# Design review: an antibody Fv against an ASCH domain-containing protein

The target is an ASCH domain-containing protein from Bacillota.

Target sequence: MMKHEMKLNNGPFKNIKNGTKTIELRLNDEKRQLLKIKDLIEFTNRETLEQLLVEIENLYHYPSFEELYKHFDKVAMGYKEDEGADPKDMEEYYSKEEQEKYGVLGIEIKKVR

Starting Fv: VH: QVQLVQSGAEVKKPGSSVKVSCKASGGSISDFFLSWVRQAPGQGLEWMGWILPFDDRTNYAQKFQGRVIITADESSNTAYMELNSLKSEDTAVYYCAKRPISYRSFRLGSPTRVLDIWGQGTMVTVSS VL: DIVLTQTPLSLPVSLGDQASISCRSSQSLEDSSGNTYLHWYLQKPGQSPKLLIYKASNRASGVPDRFSGSGSGTDFTLKISRVEAEDLGVYFCSQSLKGFSITFGAGTKLELK

Co-folded model of the target and the binder:
């Protein structure tokens, strides 16, 4: 099993730490295609440098974030209850063309401690 | 504020390679997209590719696919662009430039998909 | 490939003149969400390019309000209401629609008569 290293802003990091965010969202690029169920991810908080270890519980593949957003609760994805969840938010990181080329990935995670 | 400082000018022979460095300060190189853009003397700007160390992703312009390698070394906070099989038409100033990443509950601030901070440029001359 | 055509390539002006620069794209730069990925950069003599306008009409931080951008789809315009000496240099339009691949127009040199 492999350990992957990823970074998060303080908000998403805290939401994973407190257990409300269980789905991480990424492009299914060549590097993400290496992820496997039961691999570990070590998240580093960009602001505090605190680290958090999670295990991959499942991997969900979709053709776009527009489709992915239909399948997960917004709080599980990292939104606040009073926010609207909009798949356009992901276009800052992943263009529609990239989503069409690679597909997108919902990464279900569980904190290891 | 992030600053990008590039390595010095280089003179190379045709057929050789060049590796230009771009050191970030005022922020971690793993936190933003970093592009390489070149400008031949008296000519316009030509995008070569980008790296996002945060996701370990790269994307190269078609023209440079197979000749350019963009890497990052987080321990030295430095990105690199290596261009192989140099030709005289590769004579240019090479810039690194960053794209911002802004996080706020998946709502993203401006500017997006732009190159907001540029290095000072590195002249690479390819001559016999 | 998306081609950007700038006109004119050279624009001689007197200080205090109004200036107008055109950028035309070979295809629409608007995505299905209504975002427009056309940007303007200024490269002053001996300097690196600097961001001026993003998403067709938004001024970057510190850019004076005498600069304005407009347009949609394939046709875009940069205007300077009163040219100052510090505005001289080469203006490039740029697109980032697909995969964050970037293309630039050939540039418009704003120079004194």
């Amino acid at each position: 099993m492999m350990k992957h290293e990823m970074k998060l802003n303080n908000g998403p990091f805290k939401n994973i730490k407190n257990g409300t965010k269980t789905i991480e969202l990424r492009l299914n690029d060549e590097k993400r295609q290496l992820l496997k169920i039961k691999d570990l991810i070590e998240f580093t908080n960009r602001e505090t440098l605190e680290q958090l270890l999670v295990e991959i519980e499942n991997l969900y593949h979709y053709p776009s974030f527009e489709e992915l957003y239909k399948h997960f609760d917004k709080v599980a994805m990292g939104y606040k209850e009073d926010e609207g969840a909009d798949p356009k938010d992901m276009e800052e990181y992943y263009s529609k063309e990239e989503q069409e080329k690679y597909g997108v990935l919902g990464i279900e995670i569980k904190k290891v401690r | 504020q992030v600053q990008l400082v590039q390595s010095g000018a280089e003179v190379k022979k045709p057929g050789s390679s060049v590796k230009v460095s771009c050191k970030a300060s005022g922020g971690s190189i793993s936190d933003f997209f970093l592009s390489w853009v070149r400008q031949a003397p008296g000519q316009g700007l030509e995008w070569m590719g980008w790296i996002l160390p945060f996701d370990d992703r790269t994307n190269y312009a078609q023209k440079f696919q197979g000749r350019v390698i963009i890497t990052a070394d987080e321990s030295s906070n430095t990105a690199y662009m290596e261009l192989n099989s140099l030709k005289s038409e590769d004579t240019a100033v090479y810039y690194c430039a960053k794209r911002p990443i802004s996080y706020r509950s998946f709502r993203l601030g401006s500017p997006t998909r732009v190159l907001d901070i540029w290095g000072q440029g590195t002249m690479v001359t390819v001559s016999s | 490939d998306i081609v950007l055509t700038q006109t004119p390539l050279s624009l001689p002006v007197s200080l205090g003149d109004q200036a107008s620069i055109s950028c035309r794209s070979s295809q629409s730069l608007e995505d299905s969400s209504g975002n427009t990925y056309l940007h303007w950069y200024l490269q002053k003599p001996g300097q690196s390019p600097k961001l001026l306008i993003y998403k067709a009409s938004n001024r970057a931080s510190g850019v004076p309000d005498r600069f304005s951008g407009s347009g949609s789809g394939t046709d875009f315009t940069l205007k300077i209401s009163r040219v100052e000496a510090e505005d001289l240099g080469v203006y490039f339009c740029s697109q980032s629609l697909k995969g964050f691949s970037i293309t630039f127009g050939a540039g418009t040199k704003l120079e004194l008569k």

All structures and binding outcomes here are computed predictions, not experimental measurements.

## Heavy CDR2 and light CDR1

The first mutant combines heavy Asp55 to Pro in CDR2 with light Ser32 to Ala in CDR1, numbering each chain sequentially. The starting Fv has no reliable placement on the target, so neither residue has contacts to assign. What the pair does is reduce predicted binding, and the starting Fv remains the baseline. The mutant cannot be placed reliably either, which leaves the loss unexplained.

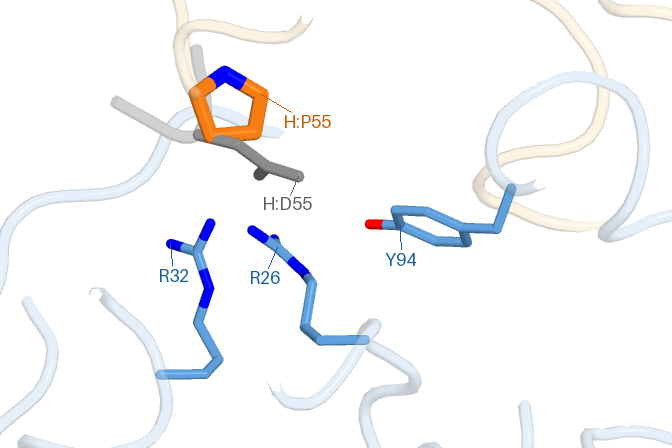
Heavy Asp55 to Pro, with the old side chain in gray, the new one in orange, and target Arg26, Arg32 and Tyr94 in blue. Each close-up shows one of several predicted models, with close polar atoms joined by dashes; only those that persist from model to model count as bonds in the text.

The next swap is heavy Leu52 to Met, also in CDR2, where the leucine's contacts are likewise unknown. With this swap, predicted binding improves, and Met52 enters the baseline. The Fv now takes a definite pose, although the methionine makes no consistent contact with the target. Its effect may be indirect, perhaps through the shape of the loop.

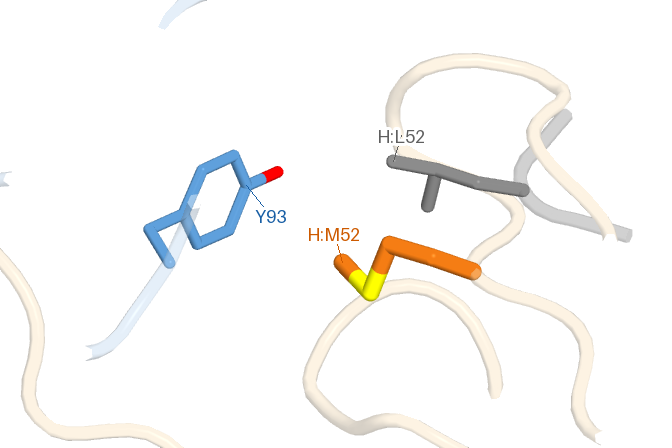
Heavy Leu52 to Met, shown with target Tyr93.

Light Tyr37 to Arg replaces a CDR1 residue that has no lasting contact with the target. Introduced into the baseline, the change impairs modelled binding and is dropped. The pose becomes uncertain again. No lost target contact accounts for this, though the ring may support neighboring loops in a way a flexible, charged side chain cannot.

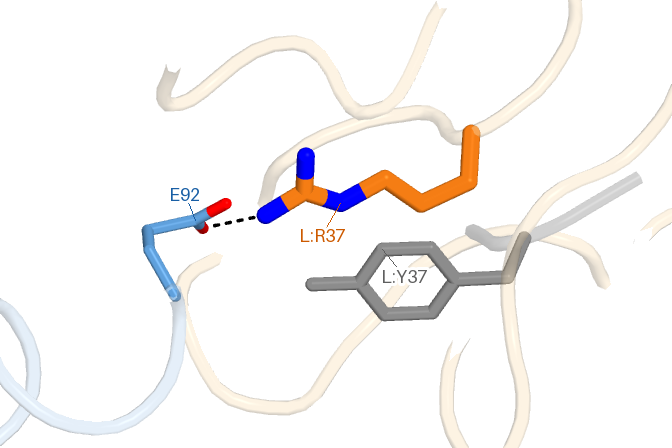
Light Tyr37 to Arg, shown with target Glu92.

## Heavy CDR2 and the CDR3 loops

Heavy Phe54 to Gly in CDR2 comes together with heavy Arg107 to Asn in CDR3. The phenylalanine rests against target Lys7 and Arg46, while the arginine only grazes target Glu83 and Asp89. The calculations indicate that the pair strongly disfavors complex formation, so neither swap is kept. The mutant has no dependable pose. Glycine removes a ring that can lie along long basic side chains, and asparagine removes a positive charge near acidic ones; either could contribute.

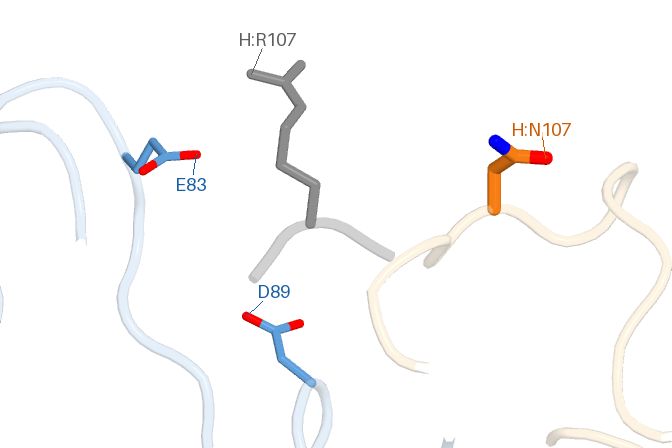
Heavy Arg107 to Asn, with the mutant laid onto the earlier design's pose beside target Glu83 and Asp89.

Heavy Ser102 to Ala removes a CDR3 hydroxyl that has no regular partner on the target. Bearing this swap, the Fv is predicted to bind more strongly, and Ala102 joins Met52 in the baseline. The alanine's backbone forms a hydrogen bond with target Glu92. Because the bond comes from the main chain, the methyl group probably helps by favoring a suitable loop conformation.

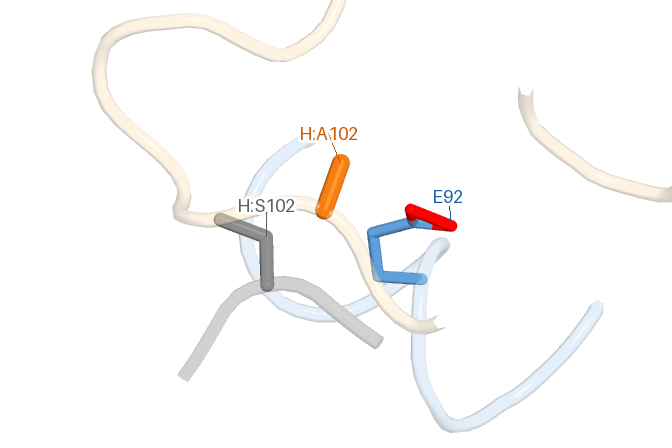
Heavy Ser102 to Ala, shown with target Glu92.

Heavy Arg57 to Lys alters a CDR2 residue that hydrogen-bonds to the backbone of target Tyr93, lies against target Tyr94 and forms a salt bridge with target Glu98. The effect is to cut predicted binding sharply, and arginine stays. With lysine, the Fv has no clear placement. Positive charge alone seems insufficient: arginine's flat guanidinium group can donate hydrogen bonds in several directions while resting on a ring, which lysine's amine does poorly.

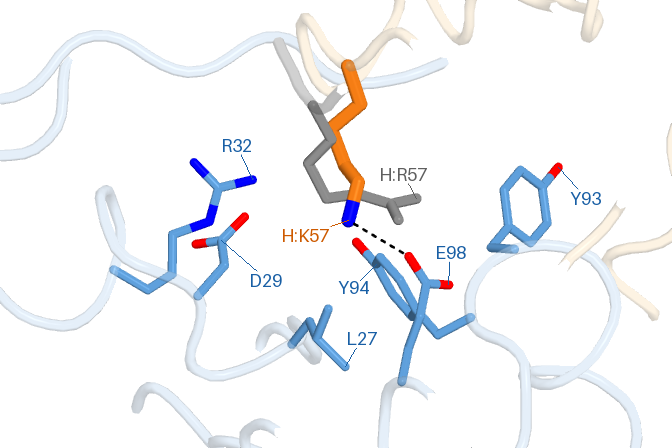
Heavy Arg57 to Lys among target residues including Tyr93, Tyr94 and Glu98.

Light Gly99 to Asn adds a side chain in CDR3, where the glycine's backbone hydrogen-bonds to target Glu97. As for predicted binding, it is essentially unaffected, and the baseline keeps glycine. The asparagine preserves the backbone bond, leans on target Glu97 and hydrogen-bonds to target Ser95. Elsewhere, heavy Arg104 gains a hydrogen bond to the backbone of target Gly78, and heavy Arg113 a salt bridge with target Glu92. These polar contacts may only repay the cost of displacing water.

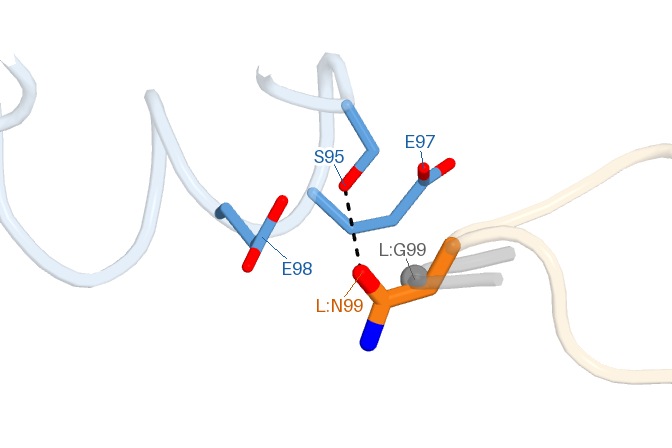
Light Gly99 to Asn, shown with target Ser95, Glu97 and Glu98.

Heavy Arg104 to Tyr changes a CDR3 residue that sits against target Tyr79 and Asp89. Placed in the baseline, the swap severely impairs computed binding and is discarded. No trustworthy pose remains. A flexible cation plausibly suits this partly acidic surface better than a rigid, neutral ring.

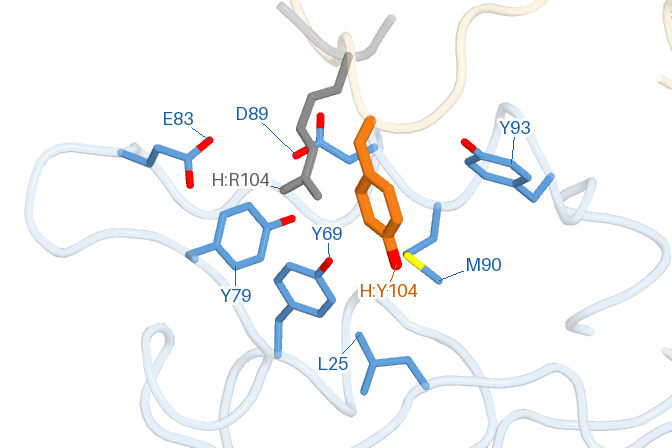
Heavy Arg104 to Tyr, with the mutant laid onto the earlier design's pose among target residues including Tyr79, Glu83 and Asp89.

## Heavy-chain aromatics and light CDR3

Heavy Phe54 to Leu is paired with light Lys98 to Leu. In the current baseline, the phenylalanine contacts target Lys7, Leu8 and Arg46, and the lysine lies against target Glu97. Predicted binding with the two leucines worsens, and both are left behind. The mutant's pose is unresolved. Both mutants that remove the heavy Phe54 ring fare poorly, which suggests that it matters, but each carries a second swap that could be responsible.

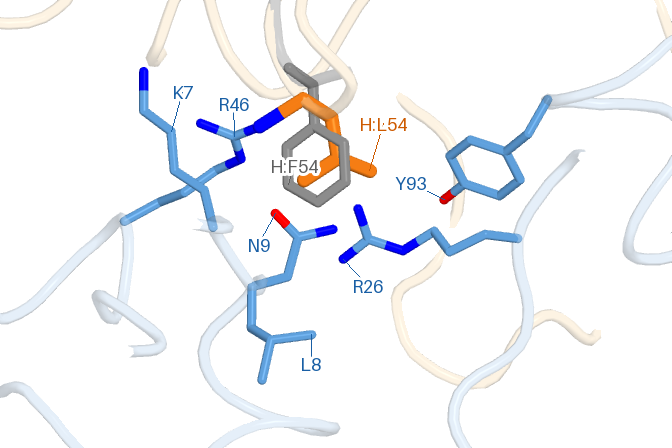
Heavy Phe54 to Leu among target residues including Lys7, Leu8 and Arg46.

Heavy Phe33 to Ala in CDR1 accompanies light Gly99 to Asp. The ring touches target Tyr93, and the glycine makes its backbone bond to target Glu97. By calculation, the combination heavily disfavors the complex, so the baseline stands. The Fv can no longer be positioned with confidence. Losing an aromatic contact and placing an acid beside a glutamate are both plausible costs, and this mutant cannot separate them.

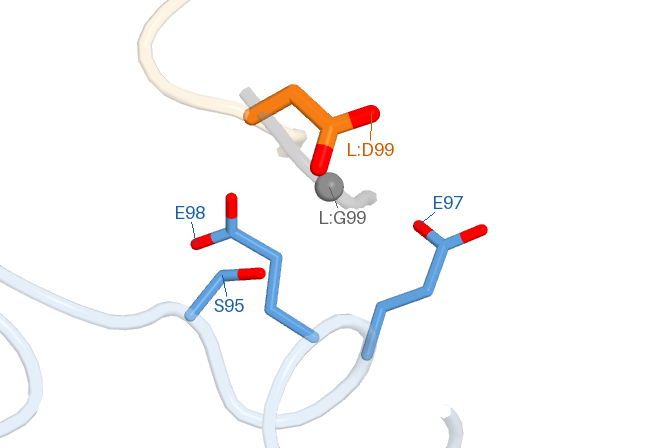
Light Gly99 to Asp, shown with target Ser95, Glu97 and Glu98.

## Heavy CDR3 and the light-chain loops

Heavy Pro111 to Arg in CDR3 comes with light Ser33 to Asp in CDR1. The proline has no persistent target contact, while the serine rests on target Lys88. Carrying both swaps, the Fv is expected to bind far more strongly, and this mutant becomes the baseline.

Heavy Arg111 hydrogen-bonds to the backbone of target Lys88, runs along target Glu91 and Glu92, and forms a salt bridge with the latter. Target Glu92 also gains contact with heavy Ile101 and a hydrogen bond from heavy Ser105, while losing contact with heavy Thr112. Heavy Arg104 adds a salt bridge with target Glu83. Light Asp33 stays against target Lys88 but brings its negative charge close to target Glu91. The contacts suggest that CDR3 fits this acidic stretch better, although neither swap is tested alone.

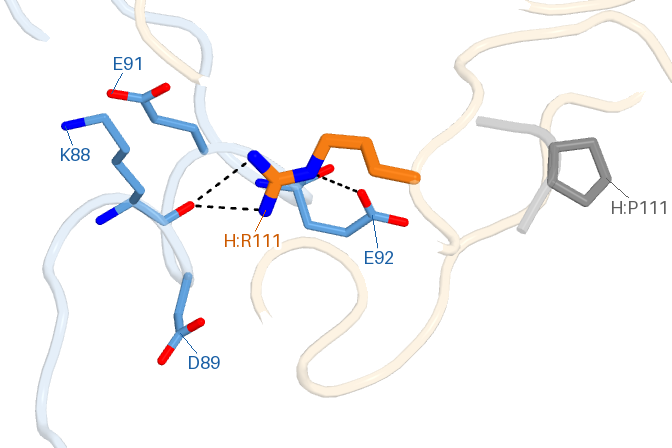
Heavy Pro111 to Arg, with the old binder laid onto the new pose beside target Lys88, Asp89, Glu91 and Glu92.

Heavy Tyr103 to Thr and heavy Leu108 to Asn both fall in CDR3. The tyrosine brushes target Asn9, Pro12 and Tyr93, and the leucine has no stable target partner. What these swaps do is lower predicted binding, and they are not retained. Thr103 holds no consistent contact, and Asn108 just reaches target Lys88. Heavy Ser105 loses its hydrogen bond to target Glu92, and heavy Phe106 its contact with target Lys88. One or both original residues may help position these neighbors.

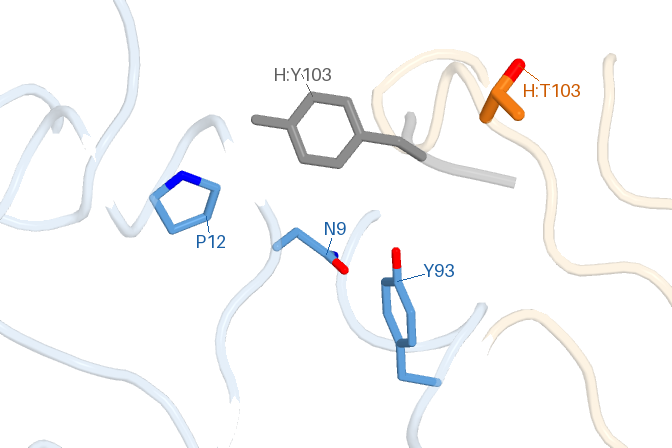
Heavy Tyr103 to Thr, shown with target Asn9, Pro12 and Tyr93.

Light Lys98 to Asn changes the CDR3 lysine that lies against target Glu97. In this case, modelled binding is about the same, and the baseline keeps lysine. Asparagine makes the same contact, so a positive charge here appears dispensable. The earlier leucine came with a heavy Phe54 swap, so tolerance for a hydrophobic residue remains unsettled.

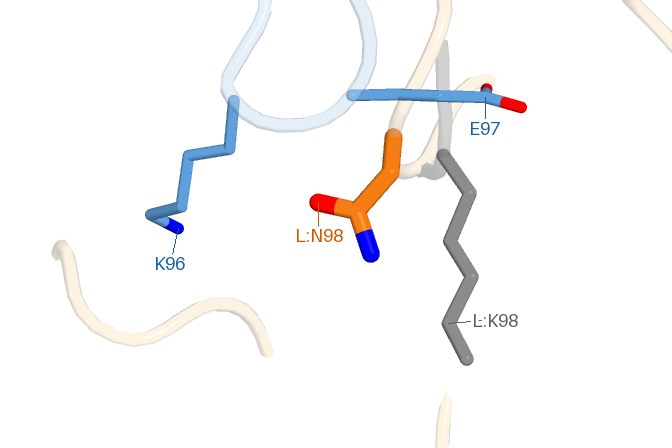
Light Lys98 to Asn, shown with target Lys96 and Glu97.

Light Gly99 to Asn is now made alongside heavy Arg111 and light Asp33, with the glycine's backbone still bonded to target Glu97. Swapped into this baseline, it impairs predicted binding, and glycine stays. The asparagine makes the same local contacts as before. However, heavy Asp56 loses its salt bridge with target Lys31, light Asp33 parts from target Lys88, and light Phe100 from target Tyr94. The side chain may shift how the Fv sits, harmlessly in the earlier background but at a cost in this one.

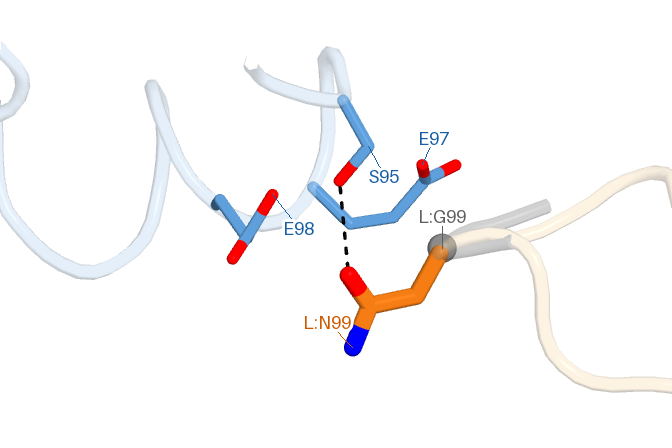
Light Gly99 to Asn in the later baseline, shown with target Ser95, Glu97 and Glu98.

## The whole interface

The best design carries heavy Leu52 to Met, heavy Ser102 to Ala, heavy Pro111 to Arg and light Ser33 to Asp. It is predicted to bind far better than the starting Fv, with a confidently modelled interface.

Final Fv: VH: QVQLVQSGAEVKKPGSSVKVSCKASGGSISDFFLSWVRQAPGQGLEWMGWIMPFDDRTNYAQKFQGRVIITADESSNTAYMELNSLKSEDTAVYYCAKRPIAYRSFRLGSRTRVLDIWGQGTMVTVSS VL: DIVLTQTPLSLPVSLGDQASISCRSSQSLEDSDGNTYLHWYLQKPGQSPKLLIYKASNRASGVPDRFSGSGSGTDFTLKISRVEAEDLGVYFCSQSLKGFSITFGAGTKLELK

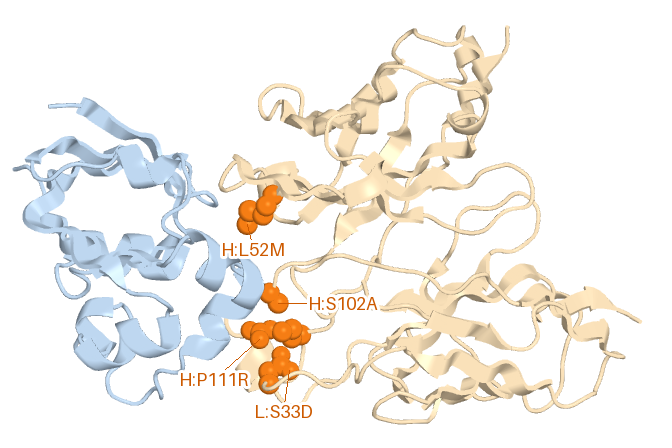
The final complex, with the target in pale blue, the Fv in pale orange and the side chains that differ from the start as orange spheres.

The predictions favor an arginine-rich heavy CDR3 against the target's acidic stretch from Glu83 to Glu92. Heavy Arg104, Arg107 and Arg111 pair with target Glu83, Asp89 and Glu92, respectively. Target Glu92 is a focal point, also engaging heavy Arg99, Ile101, Ser105 and the backbone of Ala102.

In heavy CDR2, they favor arginine at position 57, reaching target Tyr93, Tyr94 and Glu98, and methionine over leucine at position 52. Acidic side chains meet the target's basic residues: heavy Asp55 pairs with target Arg26 and Arg32, heavy Asp56 with target Lys31, heavy Asp31 with target Arg46, and heavy framework Glu74 with target Lys7.

Aromatic rings supply much of the modelled packing, with heavy Phe33 on target Tyr93, heavy Phe54 on target Lys7 and Arg46, and light Phe100 along target Tyr93 to Ser95. Glycine suffices at light position 99, where the backbone bonds to target Glu97.

The predictions argue against lysine at heavy 57, tyrosine at heavy 104, arginine at light 37 and, in the final background, asparagine at light 99. With less certainty, since the swaps are paired, they discourage replacing heavy Asp55 or removing the rings at heavy 33, 54 and 103. They favor added contacts chiefly when the rest of the interface holds together, and they call for care even with loop residues that scarcely meet the target.